# Side-chain replacements in a minibinder for Ras guanine nucleotide exchange factor R

Target sequence: GRYVPKAGTLNKLISALTQDNKHDISRYTKTFLLTYQSFTNPWKLMEKLIQRYNVPLDEKPDVRATTQLRVVSFMQTWIERNFNDFDDQLIGQLKEFRTRLLMDNNNDLAVILGGLIKKKE

Starting binder sequence: LSKRHKRLILGINAMNEAIGDIIANHPEEDWDDEQKSVAAEYHDLLAKYEEFEANGGLSNLEALEDAHNQFLEIFHRAVESFLN

In silico complex, binder last:
């Protein structure tokens, strides 16, 4: 048998990547990156990370900022550890996301992502 | 062993470490029924996997894929029940 995850499972797994929980985030992130292609794919992962960046407008500003930082931090780890996952389409989506960061005045995060993309090209 | 075998083994070992960490960081006195079930099933799966490995089973790709799927289920349930 092939494992088939429940609806919404991916959302919960990604939420755990971007939260401050009682677990070793480094170990969890490593494990996620080693196994995620068994139950999803890089394009769906990117889609869900961008959705996670879109924190509800009624959320507290410090929670919003922390969540957004953690999304970019995970992308940094993903690019550094598993750049072979990134095809031309996905690199294009990273560049579009960097433009979104600038539009949102998240300039520090945009600089981080831009540096990662350039270093790997 | 093939690249596929090695990738599955690496994934299983990583999931074992992550599941163990998740469970260990939550006091057992506070577990609900699902958390108890996850922990019991994890320990059973790990014991079976250790026996499987000791009996030379890691070369059997189909069985290894099945083991990987079983660890994926427990891993996802551990995240859902302990972290969310």
């Amino acid at each position: 048998g092939r494992y088939v995850p429940k609806a919404g499972t991916l959302n919960k797994l990604i939420s755990a990547l971007t939260q401050d929980n009682k677990h070793d985030i480094s170990r969890y992130t490593k494990t996620f990156l080693l196994t995620y292609q068994s139950f999803t794919n890089p394009w769906k992962l990117m889609e869900k990370l961008i959705q996670r960046y879109n924190v509800p407008l009624d959320e507290k500003p410090d929670v919003r900022a922390t969540t957004q930082l953690r999304v970019v931090s995970f992308m940094q780890t993903w690019i550094e550890r598993n750049f072979n996952d990134f095809d031309d389409q996905l690199i294009g989506q990273l560049k579009e996301f960097r433009t979104r960061l600038l539009m949102d005045n998240n300039n520090d995060l945009a600089v981080i992502l831009g540096g990662l993309i350039k270093k790997k090209e | 062993l093939s690249k596929r075998h090695k990738r599955l083994i690496l994934g299983i070992n990583a999931m074992n470490e992550a599941i163990g960490d998740i469970i260990a960081n939550h006091p057992e006195e506070d577990w609900d029924d699902e958390q108890k079930s996850v922990a019991a099933e994890y320990h059973d799966l790990l014991a079976k996997y250790e026996e499987f490995e000791a009996n030379g089973g890691l070369s059997n790709l189909e069985a290894l894929e099945d083991a990987h799927n079983q660890f994926l289920e427990i891993f996802h349930r551990a995240v859902e029940s302990f972290l969310n």

The target is the N-terminal Ras-GEF domain of this Dictyostelium discoideum protein. Helix 1 of the 84-residue binder lies against target Thr31, Leu34 and Thr35, while helix 3 covers a surface including Tyr3, Leu13, Tyr28 and Phe39. All structures and outcomes here are computed, not measured. Each variant is compared with the reference, the best design so far.

## 1. G11Y + L83W

Binder Gly11 (helix 1) grazes target Thr35, and Leu83 (helix 3) grazes target Ala16, Gln19 and Asn21. Does G11Y + L83W give the target a stronger partner?

Prediction: No, a far weaker one. Tyr11 meets target Leu34 and Thr35, and Trp83 meets Ala16 and Tyr28, but binder Asn69 loses its contacts. The bulky rings may displace the binder.

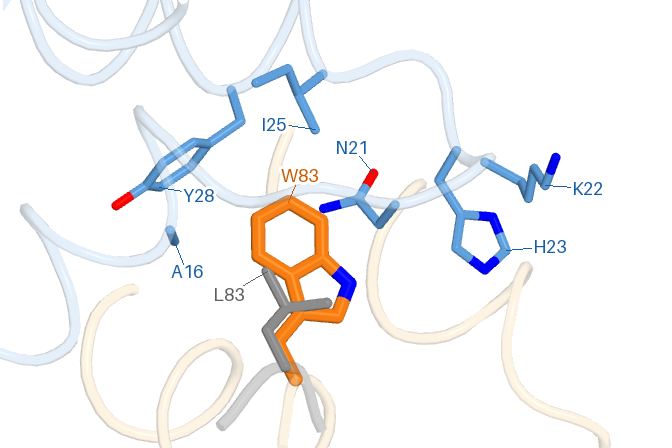
L83W, with the old side chain gray, the new one orange, and target residues including Ala16 and Tyr28 blue. In every panel, a dashed line is a polar contact in that particular model; the discussion ignores those that don't recur across predictions.

## 2. M15Q + N69V

Binder Met15 (helix 1) rests on target Thr31 and Thr35; Asn69 (helix 3) touches target Tyr3 and hydrogen-bonds to the Gly1 backbone. Would M15Q + N69V be a step backward?

Prediction: Yes, binding probably worsens. Gln15 keeps both threonine contacts, and Val69 touches target Arg2 and Tyr3. Glutamine's polarity or the lost hydrogen bond could be responsible.

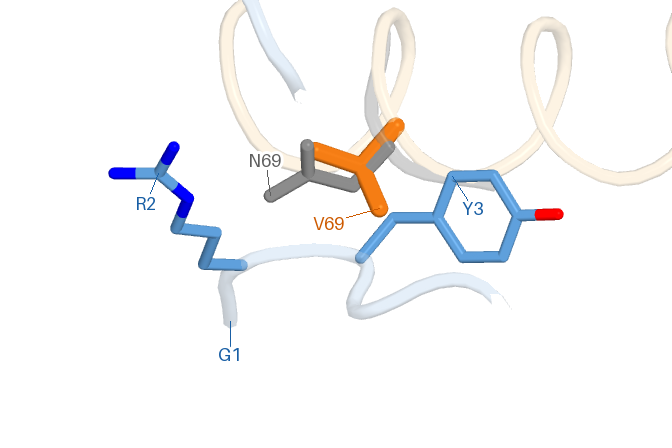
N69V beside target Gly1, Arg2 and Tyr3.

## 3. E17W + H76Y + N84T

Binder His76 (helix 3) hydrogen-bonds to target Tyr3 and touches Thr9, Leu13 and Phe39. Binder Glu17 (helix 1) and terminal Asn84 only brush the target. What would you anticipate from E17W + H76Y + N84T?

Prediction: A large decline. Trp17 lies against target Arg27 and Tyr28, Tyr76 hydrogen-bonds to target Thr35 instead of Tyr3, and Thr84 stays peripheral. Binder Asn69 loses its hydrogen bond, but the contacts do not clearly explain so large a drop.

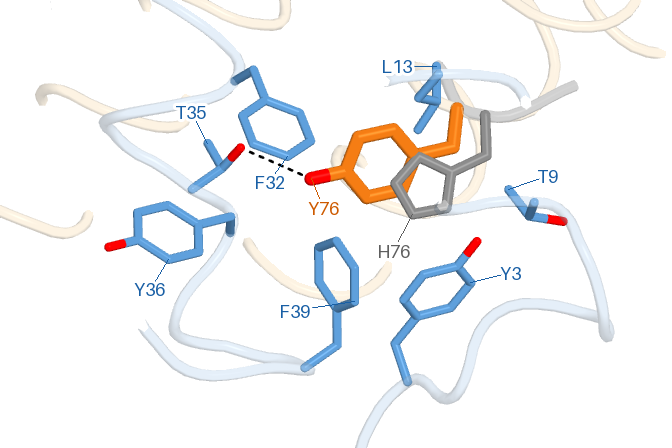
H76Y among target Tyr3, Leu13, Thr35 and Phe39.

## 4. D21Q + D66Y

Binder Asp21 (helix 1) skims target Asp24 and Arg27, while Asp66 (helix 3) has no lasting contact. Which direction does binding move with D21Q + D66Y?

Prediction: Sharply downward. Gln21 hydrogen-bonds to target Arg27, and Tyr66 finds no steady partner. These contacts leave the decline unexplained.

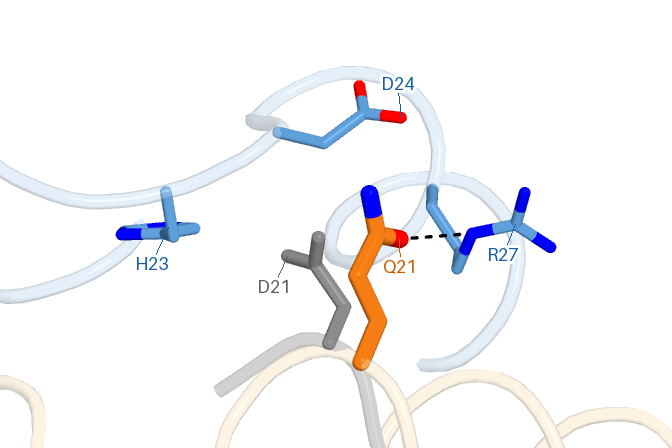
D21Q near target His23, Asp24 and Arg27.

## 5. D66E + H68Y + E73S

On binder helix 3, Asp66 is unengaged, His68 grazes target Thr35 and Ser38, and Glu73 grazes target Tyr3. Would D66E + H68Y + E73S make binding worse or better?

Prediction: Better, and this variant becomes the reference. Tyr68 rests against target Ser38 and hydrogen-bonds to it, Ser73 meets target Tyr3, and Glu66 stays free. Tyrosine's reach and serine's compactness may seat the helix more closely.

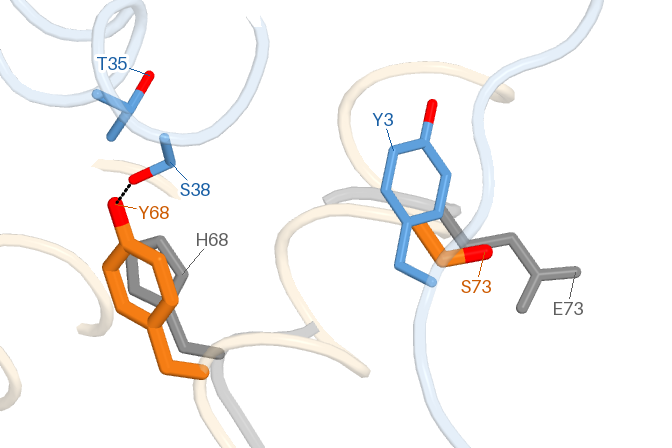
H68Y and E73S with target Tyr3, Thr35 and Ser38.

## 6. I22M + V79I

Binder Ile22 (helix 1) lacks a steady contact, while Val79 (helix 3) touches target Leu13 and Tyr28. What is the expected outcome of I22M + V79I relative to the reference?

Prediction: Slightly improved, so both replacements are kept. Ile79 retains only Leu13, while binder Met22, Ala18 and Asp21 gather around target Tyr28. Enclosing that ring may outweigh the hydrogen bonds lost by binder Ala14 and Tyr68.

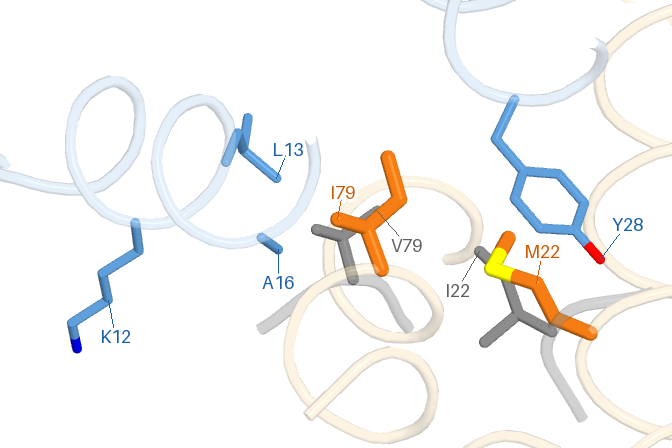
V79I and I22M near target Leu13 and Tyr28.

## 7. E66D + E80I

On binder helix 3, Glu66 now hydrogen-bonds to the target's Gly1 backbone, and Glu80 touches target Lys12. Does E66D + E80I make a stronger partner?

Prediction: Yes, slightly stronger, and it becomes the reference. Asp66 preserves the hydrogen bond, and Ile80 touches both Lys12 and Leu13 of the target. Isoleucine plausibly suits the leucine and the lysine's hydrocarbon stem.

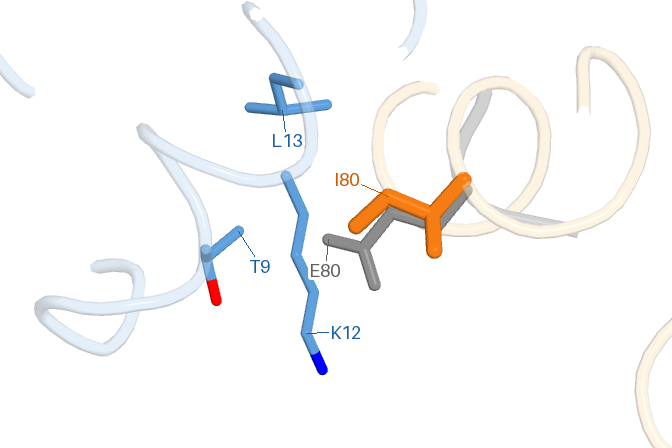
E80I beside target Thr9, Lys12 and Leu13.

## 8. D21M + Y68S + I79V

Binder Asp21 forms a salt bridge with target Arg27 and a hydrogen bond with Tyr28. Binder Tyr68 and Ile79 touch target Ser38 and Leu13, respectively. Would D21M + Y68S + I79V be a step backward?

Prediction: Yes, binding worsens greatly. Met21 touches target Asp24 and Arg27, Ser68 disengages, and Val79 meets target Leu13 and Tyr28. The loss of aspartate's polar bonds may contribute, as may binder Met22 leaving Tyr28.

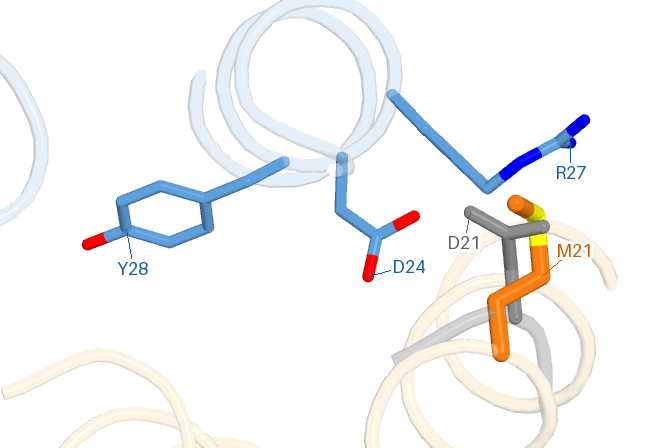
D21M with target Asp24, Arg27 and Tyr28.

## 9. G11F + M15H + L83W

Binder Gly11 brushes target Leu34 and Thr35, and Met15 covers target Thr31 and Thr35. Binder Leu83 touches target Ile25 and Tyr28, its backbone hydrogen-bonding to Gln19. What would you expect from G11F + M15H + L83W?

Prediction: A steep decline. Phe11 and His15 engage target Thr35, and Trp83 extends to target Asn21 and His23, but binder Leu10, Ala14 and Tyr68 lose contacts. Crowding is again plausible, though no single ring can be blamed.

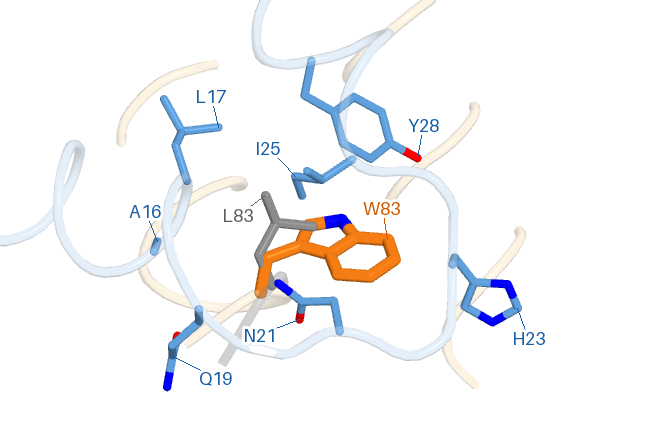
L83W among target Asn21, His23, Ile25 and Tyr28.

## 10. D21W + H76Y

Binder Asp21 bonds to target Arg27 and Tyr28, while His76 sits among target Tyr3, Leu13 and Phe39. Which way does binding move with D21W + H76Y?

Prediction: It stays roughly flat, and the reference stands. Trp21 lies against Arg27 and Tyr28, while Tyr76 adds target Phe32 and hydrogen bonds to Thr35 and the Tyr36 backbone. These gains may offset the lost polar bonds, suggesting that the effect of H76Y depends on context.

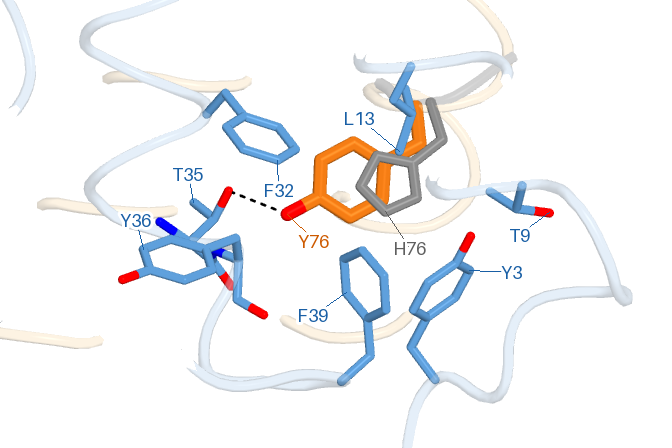
H76Y with target Tyr3, Phe32, Thr35 and Tyr36.

## 11. L10I + A18Y + L72W

On binder helix 1, Leu10 touches target Leu34, and Ala18 faces target Tyr28 and Thr31. On helix 3, Leu72 meets target Tyr3 and Phe39. Would L10I + A18Y + L72W make binding worse or better?

Prediction: Far worse. The binder cannot be placed reliably, so its new contacts are unknown. Large rings may not fit where alanine and leucine already meet the target.

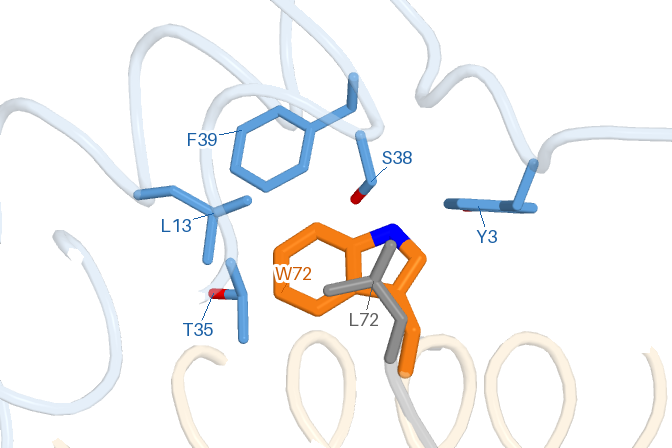
L72W near target Tyr3, Leu13 and Phe39.

## 12. K3P + S73E

Binder Lys3, early in helix 1, has no persistent contact, and Ser73 touches target Tyr3. How should K3P + S73E compare with the reference?

Prediction: Likely comparable, and neither replacement is kept. Pro3 remains unengaged, and Glu73 still touches Tyr3. This suggests that serine is not essential to the gain in variant 5.

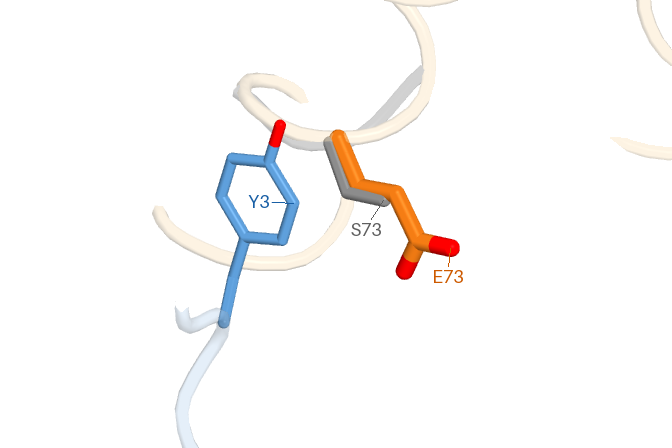
S73E beside target Tyr3.

## 13. L10I + M22L + L83I

Binder Leu10 touches target Leu34, Met22 touches target Tyr28, and Leu83 meets target Gln19, Ile25 and Tyr28. Does L10I + M22L + L83I give the target a stronger partner?

Prediction: No, a roughly equivalent one, so the reference stays. Ile10 disengages, Leu22 keeps Tyr28, and Ile83 shifts to target Ala16. These positions appear to tolerate nonpolar side chains of similar size.

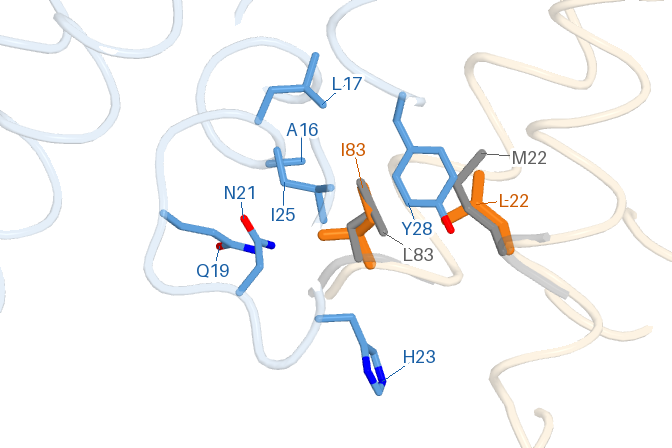
L83I and M22L near target Ala16, Ile25 and Tyr28.

## 14. M15R + N84S

Binder Met15 covers target Thr31 and Thr35, and the Asn84 backbone hydrogen-bonds to target Gln19. Would M15R + N84S be a step backward?

Prediction: Yes, a large one. Arg15 hydrogen-bonds to both threonines, but binder Leu10, Ala14 and Ala18 lose contacts, and Ser84 only skims target Ala16 and Gln19. Accommodating a long, charged side chain may loosen helix 1.

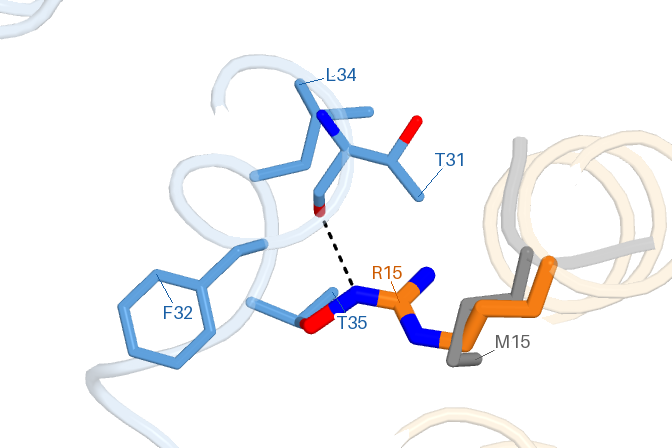
M15R with target Thr31, Phe32, Leu34 and Thr35.

## Which design ranks highest?

Variant 7 ranks highest, with a confidently modelled interface and far better predicted binding than the start. It carries I22M + H68Y + E73S + V79I + E80I, with position 66 back at aspartate.

Final sequence: LSKRHKRLILGINAMNEAIGDMIANHPEEDWDDEQKSVAAEYHDLLAKYEEFEANGGLSNLEALEDAYNQFLSIFHRAIISFLN

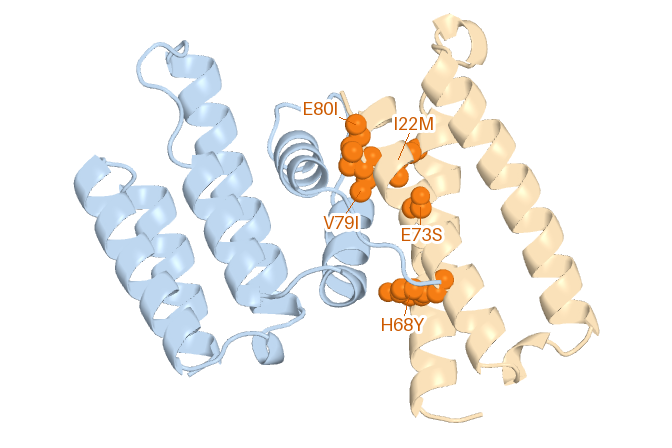
The final complex, with the target pale blue, the binder pale orange, and side chains that differ from the start as orange spheres.

## What does this target want from a binder?

The predictions favor a largely nonpolar face on helix 3: Leu72 against target Tyr3 and Phe39, Phe75 against target Thr31 and Phe32, and Ile79 and Ile80 against target Leu13. Binder Asp66, Asn69 and His76 supply hydrogen bonds to the target's first few residues, with Tyr68 beside target Ser38.

On helix 1, they favor small residues at 11, 14 and 18, methionine at 15, and methionine or leucine at 22 against target Tyr28. Binder Asp21 suits target Arg27 and Tyr28, although tryptophan is tolerated there alongside Tyr76.

They argue against aromatic rings at 11 and 83 together or at 18 and 72 together, and against polar or charged replacements at 15. Extra hydrogen bonds do not reliably compensate for disturbed packing. Because every variant combines replacements, these preferences remain inferences.